Mutating a minibinder against a CheW-like protein

The starting design is an 84-residue minibinder that rests two helices against its target, a CheW-like domain-containing protein from Desulfuromonas sp. All structures and binding effects described here are computed, not measured.

Target, possibly one domain of the protein: MTAKVALLNFGGRDYSLPVDGIRHILQEPELFPLAGLCKGLAGVFLFSGEIVPMVSGDILADGETGGCGKNSYTIVYQSDYGSIGLPIEAAVRIVESQDGSFREATAEDESAVVSHFFQYREHNYPVLDIEKLLTLLSI

Starting design: RILFLFRILKKLQKSAKYYIEEYVGDDDDDDEEEILKLIVKLFSLLFSDGKEKSISDDNYARYDPKKNELYFAVKGKTFYIYLN

Structure prediction before any mutation:
């Protein structure tokens, strides 16, 4: 069980994310686009000598092309296959997991990348499942 | 597939690290990062339609369909990435 939870905005929606997987948070990293290579991929950026793929902020859009707000920060997050970049629209807020509660998603609020929710104060934050998000990056 | 993407990026990262260690004569951390940026910029340009795949005479990249590999010339020296 993670001790800390990040509250963030990805693709215009609020999510929560376990802090244990966060390697670093970058401000406006230089992005090198990879046009046409993979739907849902914005490109790659450099972190500590590593070449890291950045997920597109609109990967969870329902076939709509929407204008995303300016992404001021990028989370470098661990995965089974390597690190990824998660672009976020505002600064991350870190909270203690014990200050909120987790529940499993119901059939009505489950999604391809959400199987749990973190309730914190008066808000219910879907937990972004990074490994499930990576399954959406099929070529 | 996501696995193929991670494999290509890891191959590129390894080849770039080897190139930087073996072929660059003036090794310091600032030069290494600049060279890595050039390599990644060239890699990005290979996916641009209608765009130049060269930054200069000494810095360019191309795809060789016969060998299914990416060819890089960076600061006048070369290396390859096999895609299979």
């Amino acid at each position: 069980m993670t001790a800390k939870v990040a509250l963030l905005n990805f693709g215009g929606r609020d999510y929560s994310l376990p802090v244990d997987g966060i390697r670093h948070i970058l401000q406006e990293p230089e992005l090198f686009p990879l046009a046409g290579l993979c739907k849902g991929l914005a490109g790659v950026f450099l972190f500590s000598g590593e070449i890291v793929p950045m997920v597109s902020g609109d990967i969870l859009a329902d076939g709509e092309t929407g204008g995303c707000g300016k992404n001021s920060y990028t989370i470098v997050y661990q995965s089974d296959y390597g690190s990824i970049g998660l672009p976020i629209e505002a600064a991350v807020r870190i909270v203690e997991s014990q200050d909120g509660s987790f529940r499993e998603a119901t059939a009505e609020d489950e999604s391809a990348v959400v199987s749990h929710f973190f309730q914190y104060r008066e808000h219910n934050y879907p937990v972004l499942d990074i490994e499930k998000l990576l399954t959406l990056l099929s070529i | 597939r996501i696995l193929f993407l991670f494999r290509i990026l890891k191959k590129l990262q390894k080849s770039a690290k080897y190139y930087i260690e073996e072929y660059v004569g003036d090794d310091d951390d600032d030069d290494e990062e600049e060279i890595l940026k050039l390599i990644v910029k060239l890699f990005s340009l290979l996916f641009s339609d209608g765009k130049e795949k060269s930054i200069s005479d000494d810095n360019y990249a191309r795809y060789d369909p016969k060998k299914n590999e990416l060819y890089f010339a960076v600061k006048g020296k070369t290396f390859y990435i096999y895609l299979n």

On the binder's first helix, F6 sits among target P53, Y81, G82 and I84, while Q13 hydrogen-bonds to the backbone of target I51. The second helix covers target F32, L34, L37 and L46, and its K37 forms a salt bridge with target E30. Each trial mutates the best design so far and is compared with it. Mutations carry forward only where stated, and residues are the binder's unless marked as the target's.

1. Problem: What do L to V at position 3, V to A at position 40 and S to G at position 44 do? Solution: They are predicted to destabilize the complex. V3 still touches target Y81, but A40 falls short of target I51, and G44 loses serine's hydrogen bond to the target P33 backbone. The smaller residues probably leave the second helix underpacked.

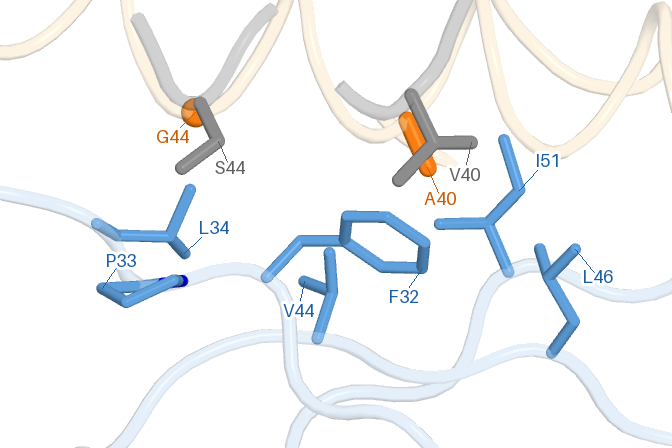
V to A at position 40 and S to G at position 44 (old gray, new orange) beside target F32, P33 and I51 (blue). The close-ups each come from a single predicted structure, whose polar contacts are dashed; the description keeps to bonds found in a majority of the models.

2. Problem: What follows from L to R at position 5, F to P at position 6 and Q to A at position 13? Solution: The prediction is a destabilized complex. The binder shifts: R5 leaves target L41, P6 meets target I139 instead of phenylalanine's pocket, and A13 lacks glutamine's hydrogen bond. Proline may also distort the first helix.

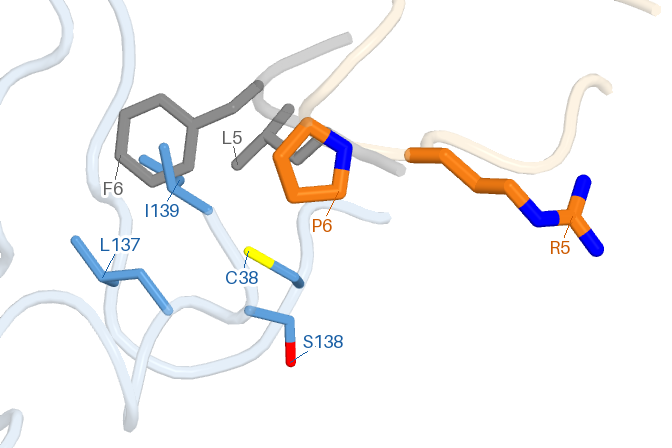
F to P at position 6 and L to R at position 5 near target C38 and I139, with the old binder overlaid on the new pose.

3. Problem: How do L to P at position 5, V to D at position 40 and F to Y at position 43 fare? Solution: They are predicted to destabilize the complex greatly. The original residues touch hydrophobic target L41, F32, I51 and L34, but the variant cannot be placed reliably. A helical proline and a charge facing nonpolar surface are plausible causes.

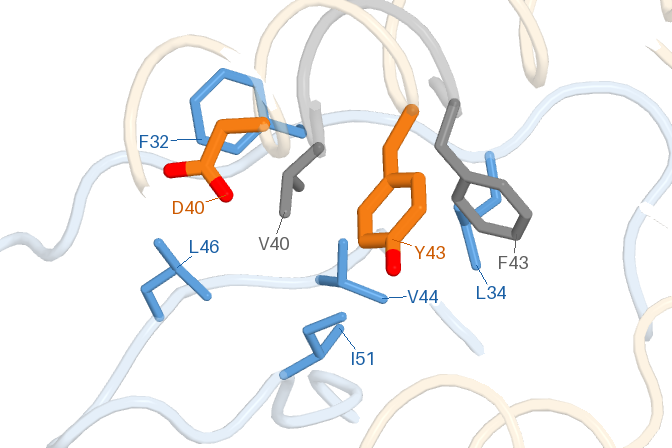
V to D at position 40 and F to Y at position 43 near target F32, L34 and I51.

4. Problem: What about Q to E at position 13 with L to K at position 70? Solution: The pair is predicted to destabilize the complex. E13 keeps glutamine's contacts with target E50 and I51, and position 70, on a strand, has no lasting target contact. The contacts do not explain this result.

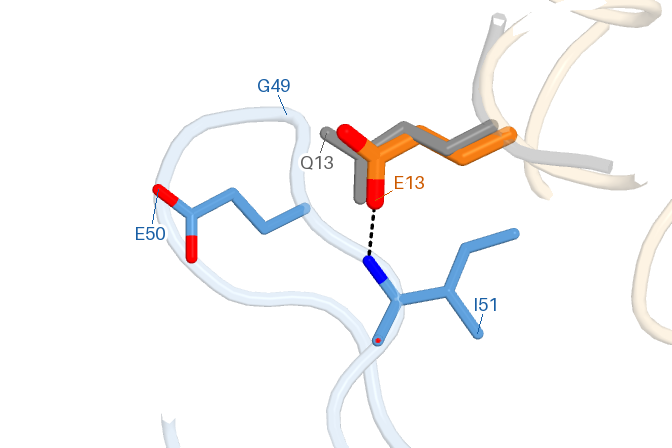
Q to E at position 13 beside target G49, E50 and I51.

5. Problem: What comes of L to Y at position 36, K to R at position 41 and F to V at position 47? Solution: Predicted stability is about the same. Y36 adds contact with target I51 and a hydrogen bond to the target G49 backbone, while R41 and V47 keep their predecessors' partners. Valine's smaller surface might offset any gain.

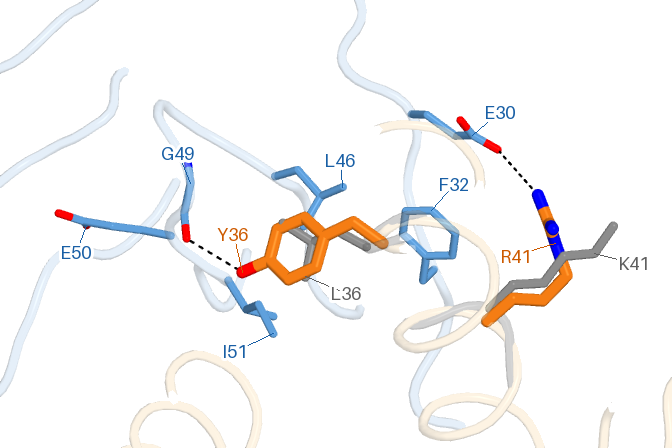
L to Y at position 36 and K to R at position 41 near target F32, G49 and I51.

6. Problem: What happens with R to Y at position 1 and K to E at position 10? Solution: These mutations are predicted to destabilize the complex. Y1 gains contact with target C38 and L41 and a hydrogen bond to the target K39 backbone, while E10 loses only a glancing contact with target Y81. The contacts offer no clear cause.

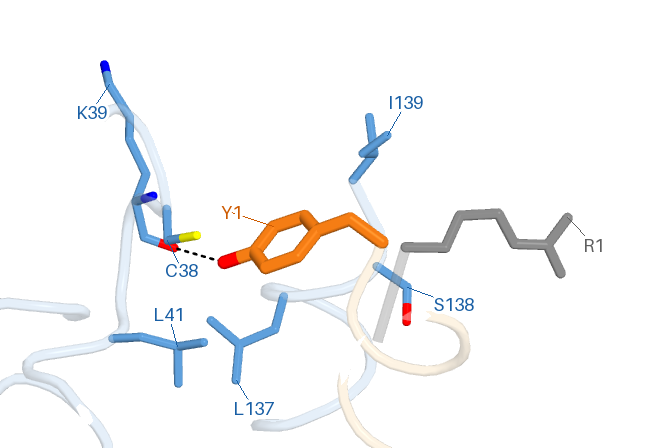
R to Y at position 1 near target C38, K39 and L41.

7. Problem: What is the effect of F to L at position 6 and S to M at position 44? Solution: Strong destabilization is predicted. L6 keeps target P53 but loses target Y81, G82 and I84, suggesting that leucine underfills the pocket. M44 reaches target L34 and V44 but gives up serine's hydrogen bond.

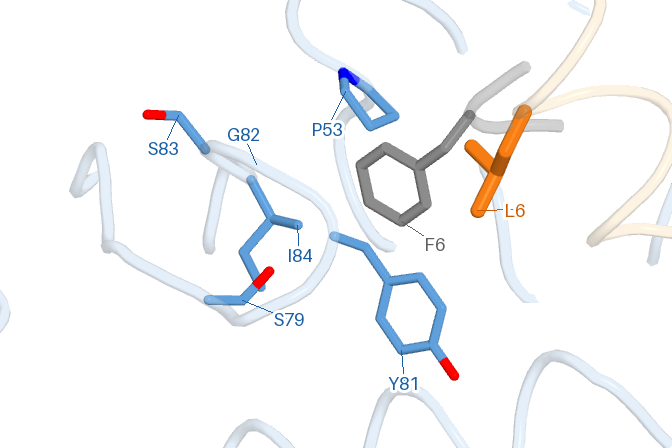
F to L at position 6 among target P53, Y81, G82 and I84.

8. Problem: What do L to Y at position 5, K to R at position 41 and F to V at position 43 do? Solution: Together they are predicted to destabilize the complex sharply. Y5 trades target L41 for target L37, R41 stays on target F32, and V43 only grazes target L34, which phenylalanine covers. Poorer hydrophobic fit is a likely reason.

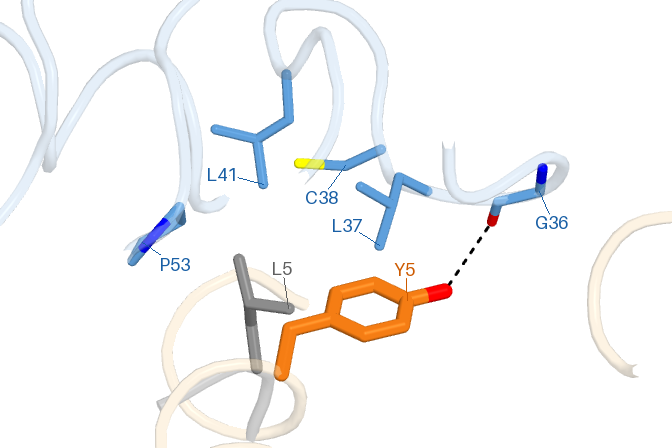
L to Y at position 5 near target L37, L41 and P53.

9. Problem: How do Q to Y at position 13, K to L at position 41 and S to L at position 44 fare? Solution: A large destabilization is predicted. Positions 13 and 44 both lose their hydrogen bonds to the target backbone, and L41 leaves target F32. New packing of L44 against target L34 and V44 apparently cannot compensate.

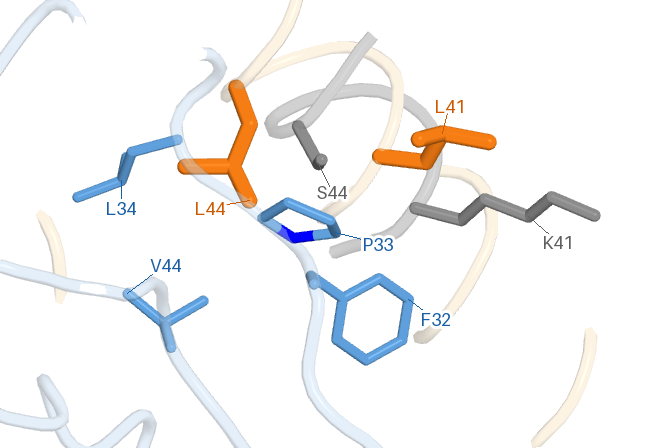
S to L at position 44 and K to L at position 41 near target F32, P33 and L34.

10. Problem: What follows from Q to E at position 13, K to R at position 37 and K to E at position 41? Solution: They are predicted to stabilize the complex, and all three carry forward. R37 keeps the salt bridge to target E30 and adds contact with target F32, while E13 and E41 retain the earlier contacts. Arginine's flat, charged tip may suit this acid and its aromatic neighbour, though no mutation is tested alone.

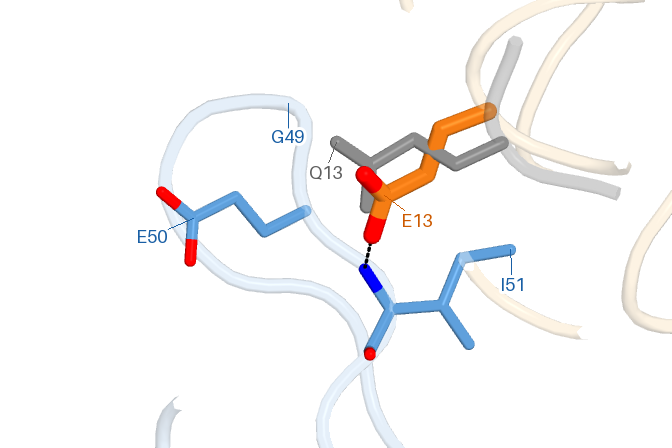
Q to E at position 13 beside target G49, E50 and I51.

11. Problem: What about L to I at position 3, E to N at position 13 and L to P at position 36? Solution: This set is predicted to destabilize the complex. I3 and N13 preserve the existing contacts, but P36 loses target L46 and I51, and neighbouring R37 also leaves target L46. Proline probably disturbs this stretch of the second helix.

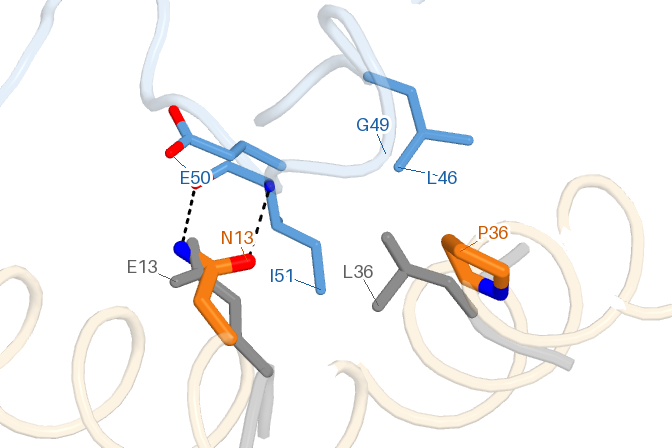
E to N at position 13 and L to P at position 36 near target L46, G49 and I51.

12. Problem: What happens with L to Y at position 3 and L to A at position 9? Solution: The pair is predicted to stabilize the complex and joins the best design so far. Y3 keeps target Y81 and adds target S138. A9 retains target I51 but releases target V44 and P53, and L5 now reaches that proline. Alanine may let the first helix settle closer, or tyrosine's broader surface may supply the gain.

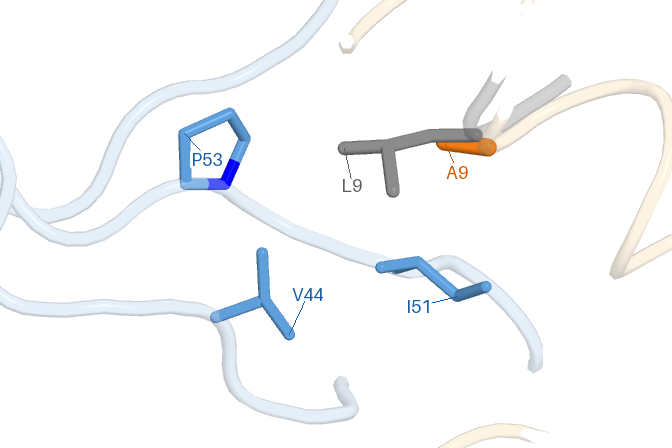
L to A at position 9 near target V44, I51 and P53.

13. Problem: What comes of R to S at position 1, D to N at position 49 and V to I at position 74? Solution: They are predicted to leave stability essentially unchanged. S1 rests against target S138, which arginine only brushes. Loop position 49 and strand position 74 stay off the interface.

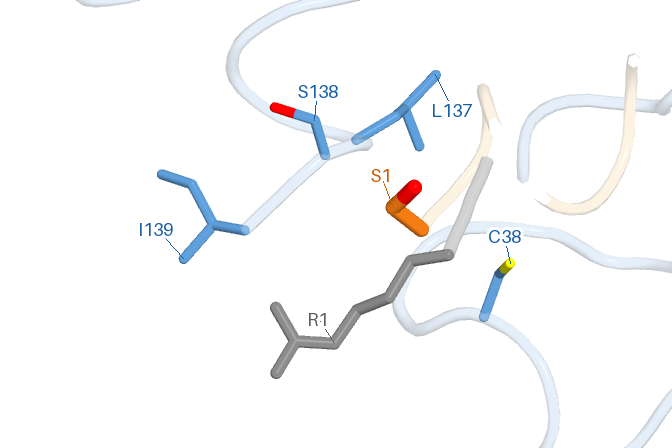
R to S at position 1 near target L137, S138 and I139.

14. Problem: What is the effect of R to S at position 37 and E to L at position 41? Solution: They are predicted to destabilize the complex severely. Short S37 loses the salt bridge to target E30 and most contact with target F32 and L46, while L41 still touches target F32. Losing arginine's charge and reach seems the likelier cause.

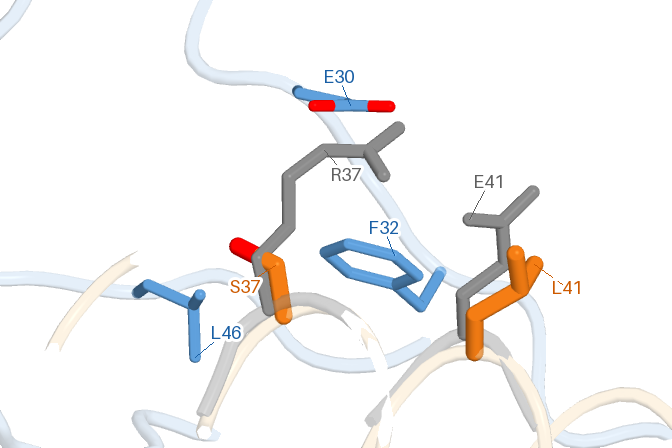
R to S at position 37 and E to L at position 41 near target E30, F32 and L46.

15. Problem: What do R to S at position 1, K to R at position 10 and V to A at position 40 do? Solution: The prediction is a strongly destabilized complex. S1 again meets target S138, and R10 gains a salt bridge to target E50 and hydrogen bonds to the target backbone. However, A40 loses target I51, suggesting that new polar contacts cannot replace central hydrophobic packing.

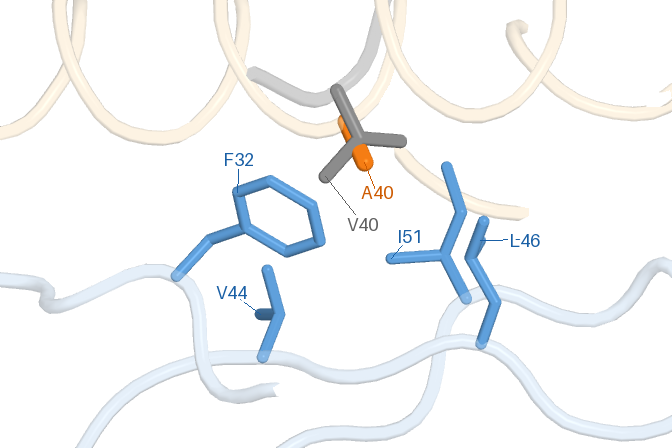
V to A at position 40 among target F32, L46 and I51.

16. Problem: How do R to S at position 1 and S to N at position 48 fare? Solution: Little change in stability is predicted. S1 settles against target S138, and N48 adds hydrogen bonds to the backbone of target P33 and A35. These loop contacts may merely replace bonds to water.

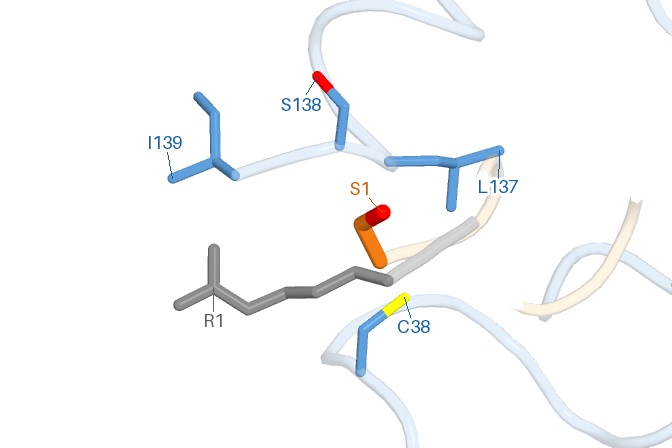
R to S at position 1 near target C38, L137 and S138.

17. Problem: What follows from E to Y at position 13, L to I at position 36 and F to V at position 47? Solution: They are predicted to destabilize the complex greatly. The old residues cover target I51 and the target loop around L34, but no dependable arrangement emerges for the variant. Tyrosine may again forfeit the hydrogen bond, and beta-branched isoleucine and valine may weaken the second helix.

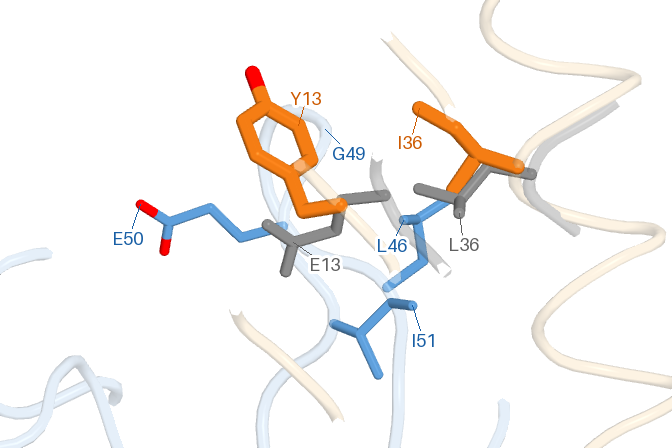
E to Y at position 13 and L to I at position 36 near target L46, E50 and I51.

18. Problem: What about R to K at position 1 with E to D at position 41? Solution: The pair is predicted to destabilize the complex. K1 gains a hydrogen bond to the target L37 backbone and D41 stays on target F32, while I2 loses target P53. The contacts explain little, though aspartate generally suits helices less well than glutamate.

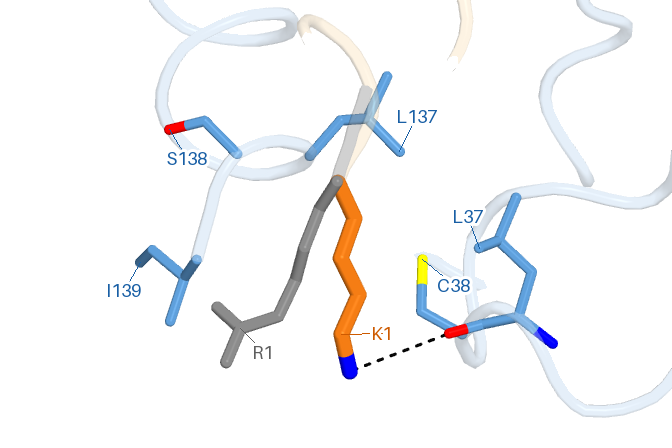
R to K at position 1 near target L37 and C38.

19. Problem: What happens with Y to S at position 3, F to S at position 6 and S to W at position 44? Solution: Severe destabilization is predicted. The binder's placement is uncertain, so its new contacts are unknown. Removing both rings beside target Y81 probably strips away packing, and tryptophan may crowd the target loop at P33.

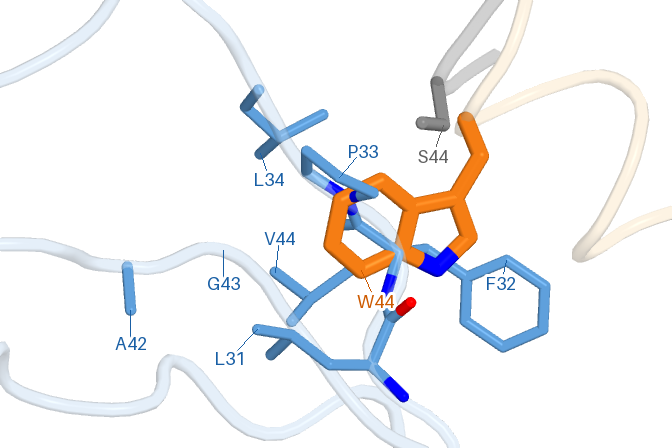
S to W at position 44 near target F32, P33 and L34, with the variant overlaid on the earlier pose.

The best design overall combines trials 10 and 12. It carries Y3, A9, E13, R37 and E41, and is predicted to form a more stable complex than the starting design, with a confidently modelled interface.

Final design: RIYFLFRIAKKLEKSAKYYIEEYVGDDDDDDEEEILRLIVELFSLLFSDGKEKSISDDNYARYDPKKNELYFAVKGKTFYIYLN

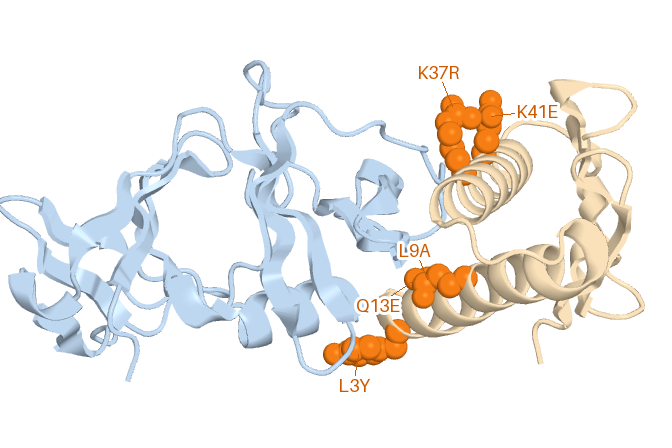
The whole final complex, with the target pale blue, the binder pale orange and side chains that differ from the start as orange spheres.

For this target, the predictions favor two helices with closely fitted hydrophobic faces and a few polar anchors, although every lesson comes from combined mutations. On the first helix, they favor an aromatic F6 in the pocket of target P53, Y81, G82 and I84, leucine at position 5, and Y3 paired with a small A9. Position 13 is best served by glutamate or glutamine bonding to the target I51 backbone.

On the second helix, they favor nonpolar L36 and V40 over target L46 and I51, and F43 on target L34. Position 37 calls for a long, positive side chain reaching target E30, ideally arginine accompanied by E41, and position 44 for a small serine bonding to the target P33 backbone.

The predictions disfavor prolines in either helix, smaller side chains at positions 6, 37 and 40, tyrosine at position 13, and glycine or bulk at position 44. Extra contacts from the binder's N-terminus or loop position 48 bring no predicted gain in the combinations tried.